Fitting an antibody to a flat, mixed surface

A protein face built mainly from beta strands poses an awkward chemical problem. Its hydrophobic side chains lie among serines, glycines and charged groups, so a binder must cover the greasy parts without stranding polar atoms away from water. Such a face is the site here, on a surface antigen domain-containing protein from Tianweitania, and the binder is an antibody Fv. All structures and outcomes below are computed predictions, untested by experiment.

Target sequence: MSKADDVSVTTASIAGGQPADTQMISDQSTIRNAVSQADLSTLDQTGMAWTNDETGSRGAISSISEYADSGATCRKFVVSRESYNGVSLYDGDACLVNGRDWKMRAFKSM

Starting design: VH: DVQLQESGPSLVKPSQTLSLTCSVTGDSISSGFWSWIRKFPGNRLEYMGFVWTPDFIFYNPSLKSRISITRDTSKNQYYLDLNSVTTEDTATYYCANLHRDYWGQGTLVTVSA VL: DIVLTQSPATLSVTPGNSVSLSCRASQSVSSTLHWYQQKSHESPRLLIKYASTLESGIPSRFSGSGSGTDFTLSINSVETEDFGMYFCQQAELTPWTFGGGTKLEIK

Here is the predicted structure of the unmutated complex.
Amino acid sequence: MSKADDVSVTTASIAGGQPADTQMISDQSTIRNAVSQADLSTLDQTGMAWTNDETGSRGAISSISEYADSGATCRKFVVSRESYNGVSLYDGDACLVNGRDWKMRAFKSM
Amino acid sequence: DVQLQESGPSLVKPSQTLSLTCSVTGDSISSGFWSWIRKFPGNRLEYMGFVWTPDFIFYNPSLKSRISITRDTSKNQYYLDLNSVTTEDTATYYCANLHRDYWGQGTLVTVSA
Amino acid sequence: DIVLTQSPATLSVTPGNSVSLSCRASQSVSSTLHWYQQKSHESPRLLIKYASTLESGIPSRFSGSGSGTDFTLSINSVETEDFGMYFCQQAELTPWTFGGGTKLEIK
Repeated sequence: MSKADDVSVTTASIAGGQPADTQMISDQSTIRNAVSQADLSTLDQTGMAWTNDETGSRGAISSISEYADSGATCRKFVVSRESYNGVSLYDGDACLVNGRDWKMRAFKSM
Repeated sequence: DVQLQESGPSLVKPSQTLSLTCSVTGDSISSGFWSWIRKFPGNRLEYMGFVWTPDFIFYNPSLKSRISITRDTSKNQYYLDLNSVTTEDTATYYCANLHRDYWGQGTLVTVSA
Repeated sequence: DIVLTQSPATLSVTPGNSVSLSCRASQSVSSTLHWYQQKSHESPRLLIKYASTLESGIPSRFSGSGSGTDFTLSINSVETEDFGMYFCQQAELTPWTFGGGTKLEIK
């Protein structure tokens, strides 16, 4: 599935003139790509950093673990997101769809 | 069976550094969010900060120039240093991992001349 | 910082009756609001996470509701072991903050 399917925004919380949902969708895509590309055999306890030059957001991803769910390969992870609003922490879950594309299945505040 | 235990001085003089240790048994501090929280007289709780990874530590901005949280995974311990204390820092200090609902028993620290 | 305002400050109840405790946030915390109980000489104990999810081992007489800025902890048929302090806590944005607490006491 393409990144266009990740942008389904009907409302946005706006403070200071930028749509919050748009920044979150862009940041989630950045995080999903980082998680999907991580080489778990070489990842150490420090985890990995992520940055999104489009939004200016950044943070860290750690505790990536891979598991199978109904035949799909999935990765659970913990991520920090530093944005203009401050820092938030999330539990994330992304799964490989059709053997090719990773989709963010869950992204919940911690 | 997980246990968090605070240790350190119960009395600190104004302008000194308050240093506390949290010793963790039953789980590893190498993952998760390991926090310091304090409870003032009058039951107000303040979240002070946490260490998550060696490179990612968060501090409450109200304490930003005074607080340091560090860890030693080989001892399975993490630490609080609070500089330049005043009587307003008198509180019960807890180490905690809120996501896993781990709390130490708390240690009362009094700042008094 | 997100301010959490709990009301009432003190709630007196006869065991067997039901009560509701309020927590209001100064801005939306979505559903990232948790409820803790703290009895005298004990550490806080998680009761409800994410506004409405009962923590394992917590009696079913406890329940939570709300989202955004307005949250409620309910205790049906209060038991004598329930007296103590109750705090809400938000983890939507750092710094994470606690409410001022509600003291539940015997009437």

Residues are numbered sequentially along each chain, without an antibody numbering scheme. Each mutant is built from and compared with the baseline, the best design so far.

The first mutant combines heavy-chain P54E with light-chain E92Y. Pro54, in CDR-H2, rests on target Thr46, while Glu92, in CDR-L3, hydrogen-bonds to target Ser109 and, through its backbone, to Ser88. The prediction is a large loss of binding. No reliable pose emerges, so the contacts offer no explanation, and either change could be responsible.

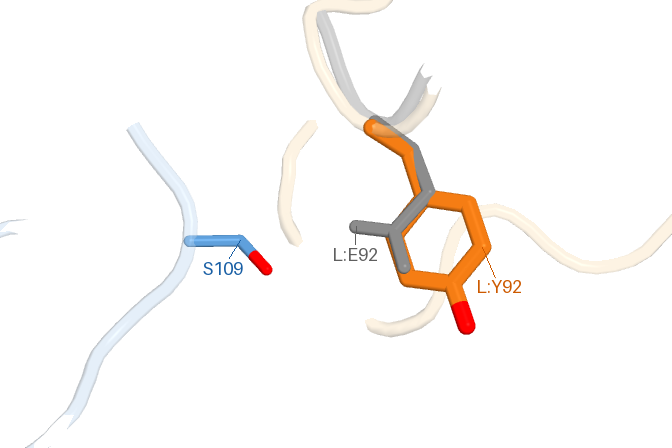
Light-chain E92Y beside target Ser109, with the old side chain gray, the new one orange and target residues blue. Each close-up shows one of several predicted models, with close polar atoms joined by dashes; the text goes by what most predictions agree on, which may be fewer bonds.

Heavy-chain S31A removes a CDR-H1 hydroxyl from a residue that grazes target Ser63, and light-chain E92D shortens the acid that reaches target Ser109. In the model, these changes render the binder less potent. The pose is again uncertain. Aspartate keeps the charge but may lack the reach, although the lost serine could also matter.

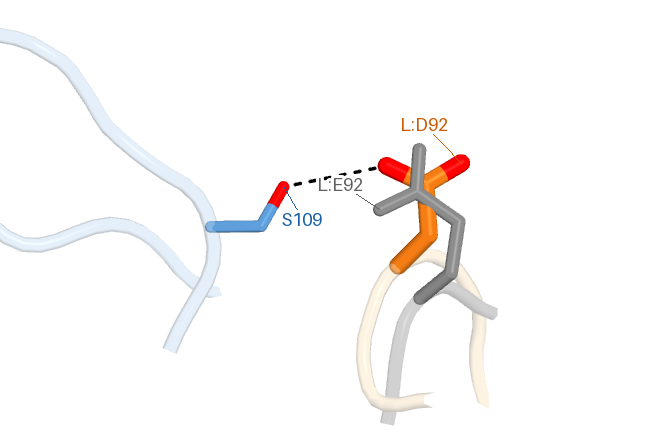
Light-chain E92D beside target Ser109.

Heavy-chain F33Y alters a CDR-H1 ring lying on target Val78, Leu89 and Met110, and light-chain L93R replaces a leucine against target Asn85. The pair seems to hurt predicted binding badly, leaving no dependable pose. Both changes bring polar groups to packing positions, and a hydroxyl may be particularly costly among three hydrophobic neighbors.

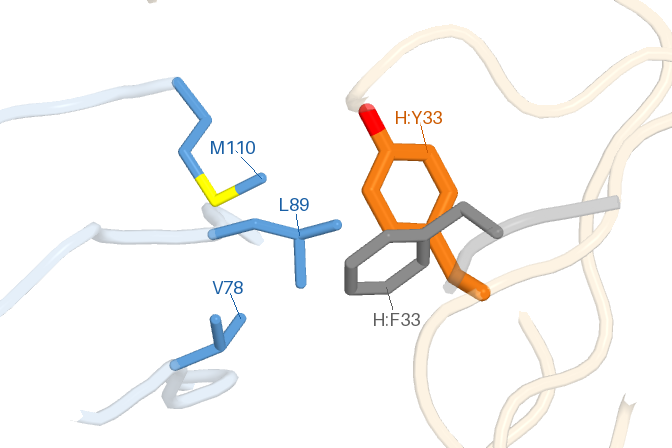
Heavy-chain F33Y with target Val78, Leu89 and Met110.

Light-chain Y50H and A91Y both lie near target Met110. Tyr50, in CDR-L2, packs against it and hydrogen-bonds to the backbone of target Ser109, whereas Ala91 only brushes it. Their computed effect is to reduce binding sharply. Without a settled pose the cause is unclear, but a tyrosine may not fit the space an alanine leaves.

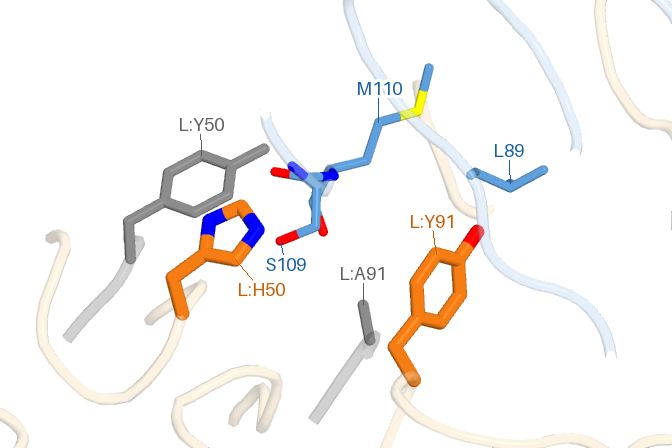
Light-chain Y50H and A91Y with target Leu89, Ser109 and Met110.

Light-chain E92S shortens the partner of target Ser109, and light-chain W96L shrinks a ring resting on target Leu89. Predicted binding trails far behind the baseline, and the model cannot place the antibody with confidence. Trimming both CDR-L3 side chains plausibly sacrifices a hydrogen bond and hydrophobic cover together.

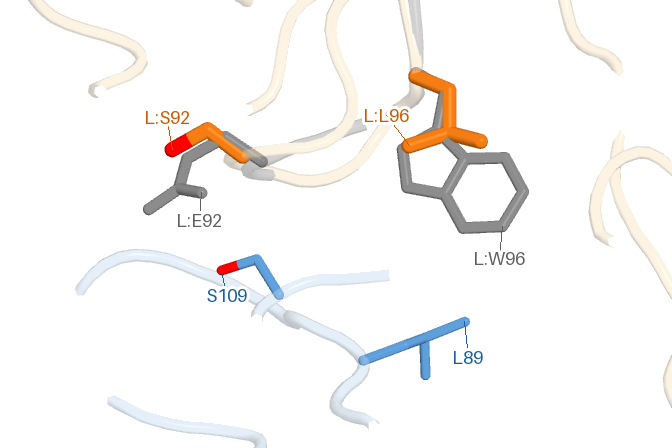
Light-chain E92S and W96L laid onto the baseline pose, with target Leu89 and Ser109.

Heavy-chain W52L replaces a CDR-H2 tryptophan spread across target Ala60 to Ser62 and Val78 to Ser80. Light-chain T32V swaps a hydroxyl for a methyl beside target Ser109. When these changes are introduced, predicted binding improves greatly, and the mutant becomes the baseline.

Leu52 covers just target Ala60, Ser62 and Ser80, and Val32 still packs on Ser109. Nearby, the heavy-chain Ser30 backbone and Ser31 gain hydrogen bonds to target Ser62 and Ser63, and heavy-chain Thr53 meets Ala60. Some contacts go, including heavy-chain Phe33 with target Val78 and light-chain Tyr50 with target Met110. The smaller leucine may let the loops settle closer to the strands, though the valine could share the credit.

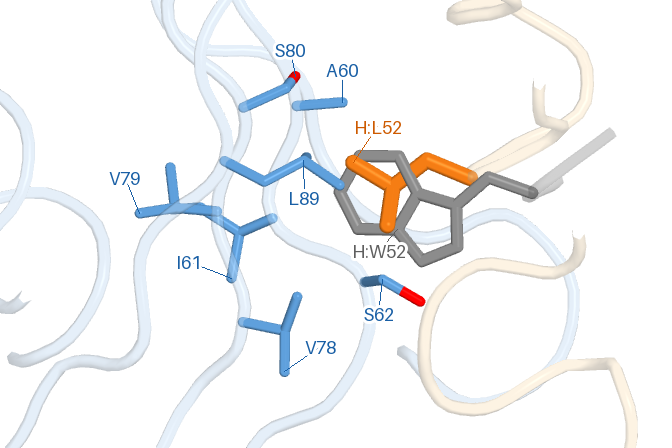
Heavy-chain W52L over target Ala60 to Ser62, Val78 to Ser80 and Leu89.

Heavy-chain F50S removes a ring from target Leu89, and heavy-chain P54R replaces the proline on target Thr46. The computed verdict is a loss. Arg54 still packs on Thr46 and adds a backbone hydrogen bond to target Gln45, but Ser50 makes no lasting contact, and heavy-chain Ser31 loses target Ser63. The new bonding apparently cannot repay these losses.

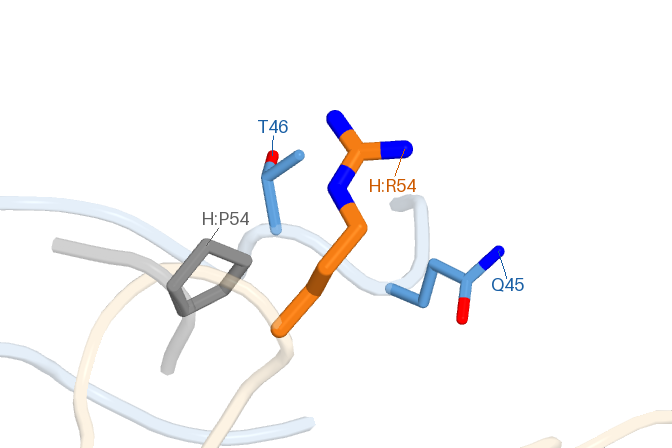
Heavy-chain P54R with target Gln45 and Thr46.

Heavy-chain L52G strips the side chain from over target Ala60, Ser62 and Ser80, while heavy-chain P54E puts an acid by target Thr46. The model rates this binder far less potent and finds no secure pose. Glycine probably leaves a gap, and losing proline as well may make CDR-H2 too flexible.

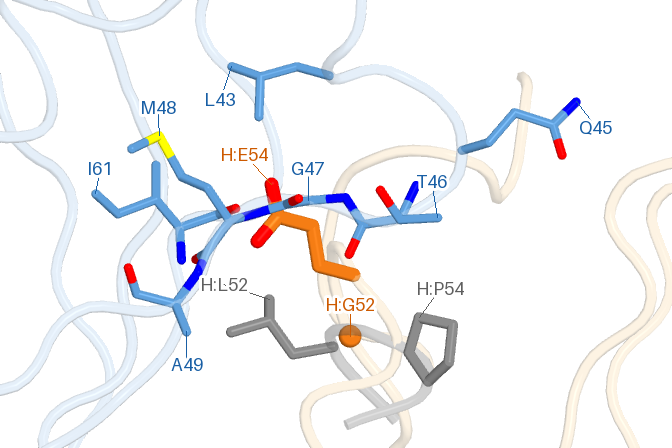
Heavy-chain L52G and P54E laid onto the baseline pose, near target Gln45 to Ala49 and Ile61.

Heavy-chain F56Y and F58Y each add a hydroxyl. Phe56 lies across target Arg58, Gly59, Ala60, Ser80, Glu82 and Val87, and Phe58 also touches Val87. These changes appear to hurt modelled binding severely. Tyr56 gains a hydrogen bond to Glu82 but leaves Arg58 and Val87, and Tyr58 only skims Val87. Accommodating the hydroxyls may shift the rings, trading broad packing for a polar contact.

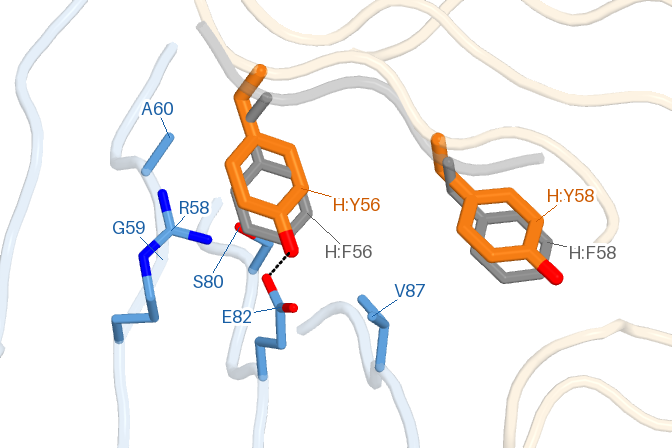
Heavy-chain F56Y and F58Y with target Arg58 to Ala60, Ser80, Glu82 and Val87.

Heavy-chain P54Y puts an aromatic ring by target Thr46. Heavy-chain H99M replaces a CDR-H3 histidine that hydrogen-bonds to target Asp91 and packs on Met110. The predicted effect is a steep reduction in binding, with no trustworthy pose. Methionine can pack but cannot donate a side-chain hydrogen bond to the aspartate, which may be part of the cause.

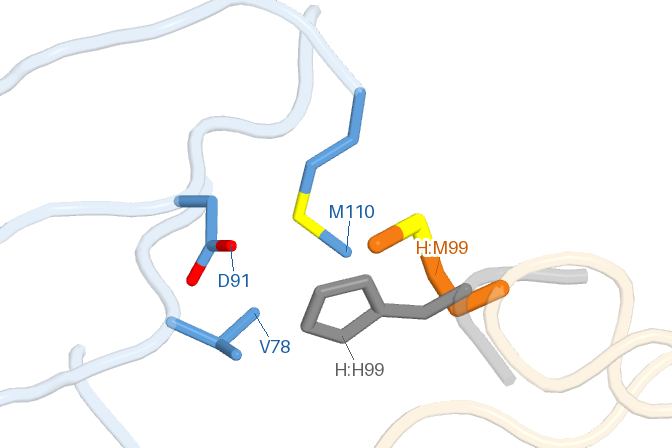
Heavy-chain H99M with target Val78, Asp91 and Met110.

Heavy-chain F50Y adds a hydroxyl to the ring on target Leu89. Light-chain Y50K replaces the tyrosine that now packs on target Lys108 and Ser109 and bonds to the Ser109 backbone. Computed binding falls far short of the baseline, and the pose is unresolved. Either a buried hydroxyl or the loss of a ring could account for this.

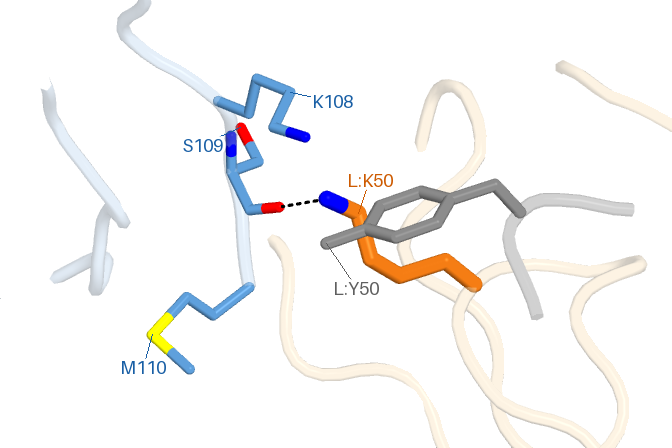
Light-chain Y50K with target Lys108, Ser109 and Met110.

Heavy-chain S31R replaces the serine bonded to target Ser63. Light-chain T94S removes a methyl from a CDR-L3 residue that packs on target Val87 and bonds to its backbone. With both introduced, predicted binding is essentially unchanged, and the baseline stays. Arg31 only grazes target Asp44, Ser62 and Ser63, so the Ser63 bond seems dispensable. Ser94 keeps both the packing and the hydrogen bond, suggesting that its hydroxyl matters more than the methyl.

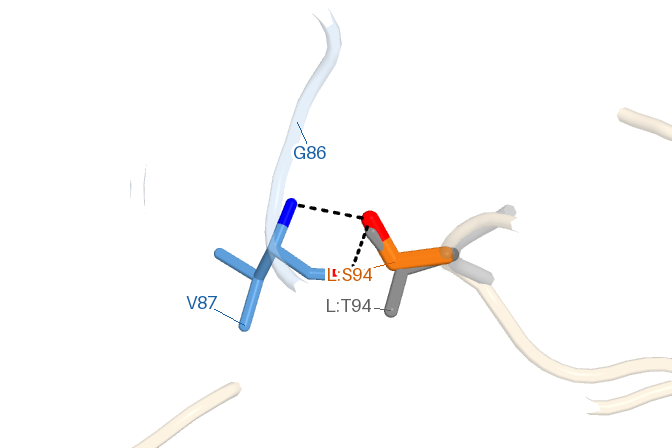
Light-chain T94S with target Gly86 and Val87.

Heavy-chain T53V removes a hydroxyl from a residue against target Ala60, and heavy-chain F56I replaces the ring spanning both target strands near Gly59 and Ser80. The model calls this a large loss and gives no convincing pose. Branched isoleucine may be a poor substitute for a flat ring over glycine and alanine, though the valine could also contribute.

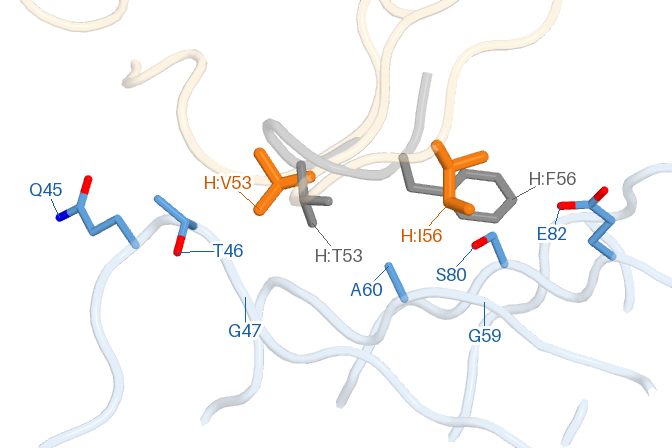
Heavy-chain F56I and T53V with target Gln45 to Gly47, Gly59, Ala60, Ser80 and Glu82.

Heavy-chain D101G removes a CDR-H3 acid that has no steady target contact, and light-chain Y50K again replaces the tyrosine by target Lys108 and Ser109. This pair is predicted to make the binder more potent, and both changes enter the baseline.

Lys50 gives up the packing but keeps the hydrogen bond to the Ser109 backbone, and Gly101 makes no steady contact either. The contacts do not explain the gain, which might come from altered charge or loop shape. Since lysine is acceptable here, suspicion for the earlier Y50K mutant shifts toward heavy-chain F50Y.

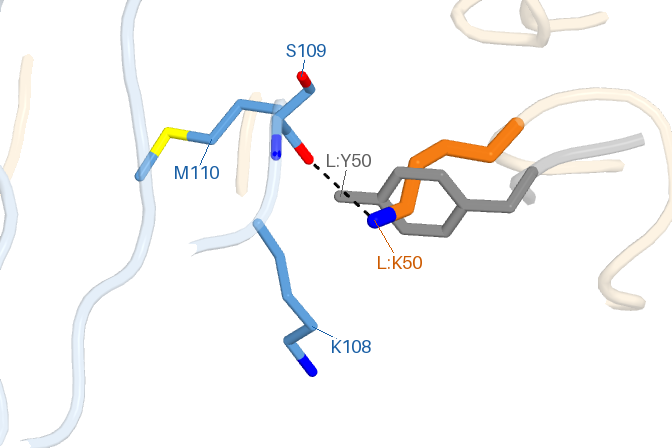
Light-chain Y50K beside target Lys108, Ser109 and Met110.

Heavy-chain F33Y modifies the ring now resting on target Leu89 and Met110, and heavy-chain D55N neutralizes an acid that brushes target Arg58. The combination looks very harmful to predicted binding, and no firm pose results. F33Y has now fared badly with two different partners, which supports, without proving, a need for a nonpolar ring here.

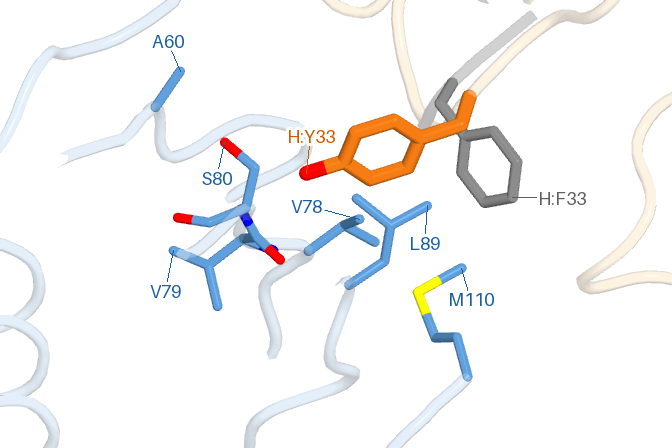
Heavy-chain F33Y with target Ala60, Val78 to Ser80, Leu89 and Met110.

Heavy-chain T53S trims a residue now in light contact with target Thr46, Gly47 and Ala60 to Ser62. Light-chain T94F replaces the threonine that packs on target Val87 and bonds to it through both backbone and side chain. In the model, these changes reduce binding greatly.

Ser53 gains a hydrogen bond to the Thr46 backbone. Phe94 keeps the packing and the backbone pairing but cannot make the side-chain bond. Heavy-chain Leu52 and Phe56 also slip off target Ser80, so the loss may reflect both the missing hydroxyl and a displaced CDR-H2.

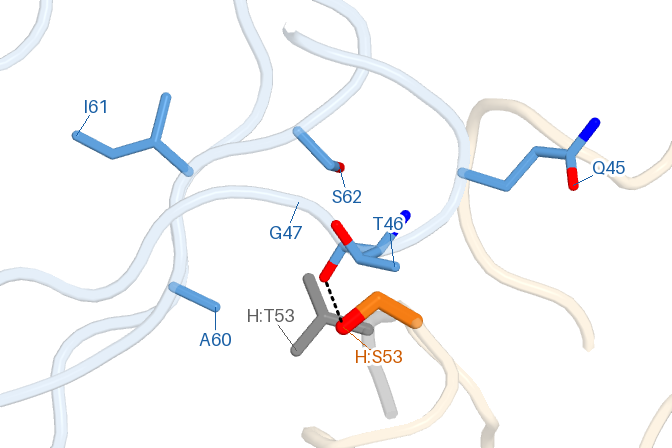
Heavy-chain T53S with target Gln45 to Gly47 and Ala60 to Ser62.

Heavy-chain H99A removes the imidazole serving target Asp91 and Met110, and light-chain S30G alters a CDR-L1 residue with no lasting target contact. Modelled binding lags far behind the baseline. Ala99 loses Asp91 and scarcely reaches Met110, while Gly30 remains out of contact. The histidine is the likelier cause, consistent with the methionine mutant, although glycine could loosen CDR-L1.

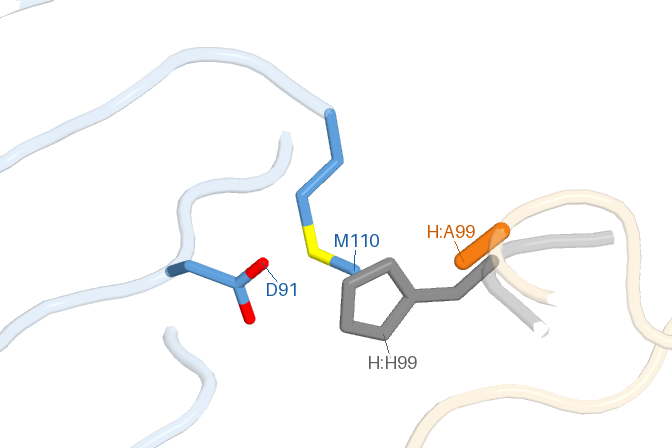
Heavy-chain H99A with target Asp91 and Met110.

Heavy-chain D55N again neutralizes the acid near target Arg58, while light-chain T94Q lengthens the polar side chain on target Val87. When these are introduced, predicted binding weakens. Asn55 loses touch with Arg58, and heavy-chain Phe56 leaves target Glu82 and Val87. Gln94, like phenylalanine, keeps the packing and backbone pairing but misses the side-chain bond, which suggests that a short hydroxyl has the geometry this position needs.

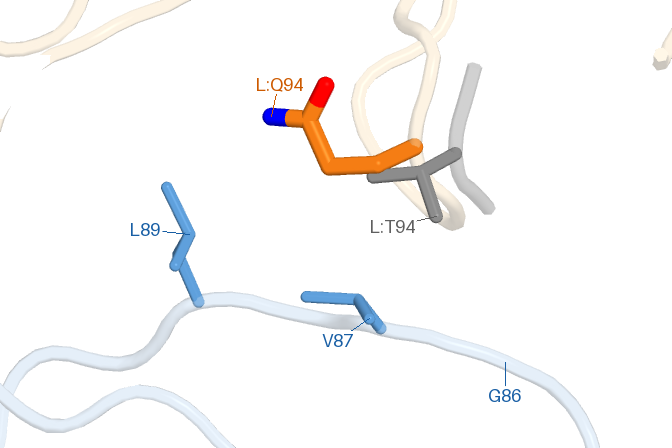
Light-chain T94Q with target Gly86, Val87 and Leu89.

The best design overall carries heavy-chain W52L and D101G with light-chain T32V and Y50K. It is predicted to bind far better than the starting design, with moderate confidence in the modelled interface.

Final design: VH: DVQLQESGPSLVKPSQTLSLTCSVTGDSISSGFWSWIRKFPGNRLEYMGFVLTPDFIFYNPSLKSRISITRDTSKNQYYLDLNSVTTEDTATYYCANLHRGYWGQGTLVTVSA VL: DIVLTQSPATLSVTPGNSVSLSCRASQSVSSVLHWYQQKSHESPRLLIKKASTLESGIPSRFSGSGSGTDFTLSINSVETEDFGMYFCQQAELTPWTFGGGTKLEIK

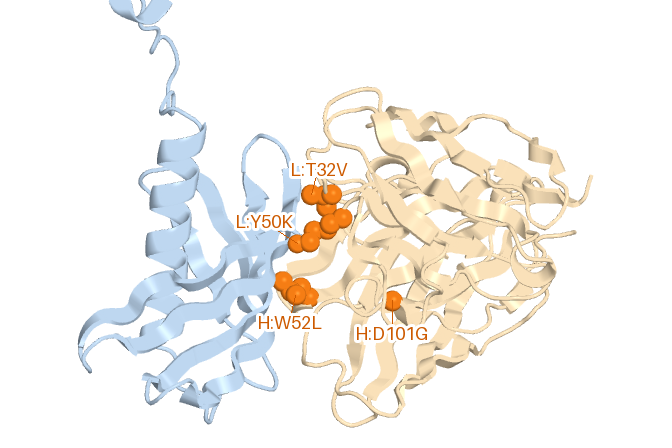
The final complex, with the target pale blue, the binder pale orange and side chains that differ from the start as orange spheres.

Because the changes come in pairs, preferences at single positions remain inferences. The predictions favor hydrophobic cover for target Leu89 from heavy-chain Phe33 and Phe50 and light-chain Trp96, with heavy-chain His99 packing on target Met110 while bonding to Asp91. Over the small residues around target Ala60 and Ser80, they favor a medium aliphatic side chain at heavy-chain 52 and a flat phenylalanine at 56, with Pro54 retained against target Thr46.

Around this packing, they favor well-placed polar groups: threonine or serine at light-chain 94 for the backbone of target Val87, and a donor such as lysine at light-chain 50 for the backbone of target Ser109. Light-chain Glu92 is best kept, whereas heavy-chain 31 appears tolerant. The predictions disfavor adding hydroxyls to the interface phenylalanines, cutting central side chains down to glycine, alanine or serine, and giving up established packing for a new hydrogen bond.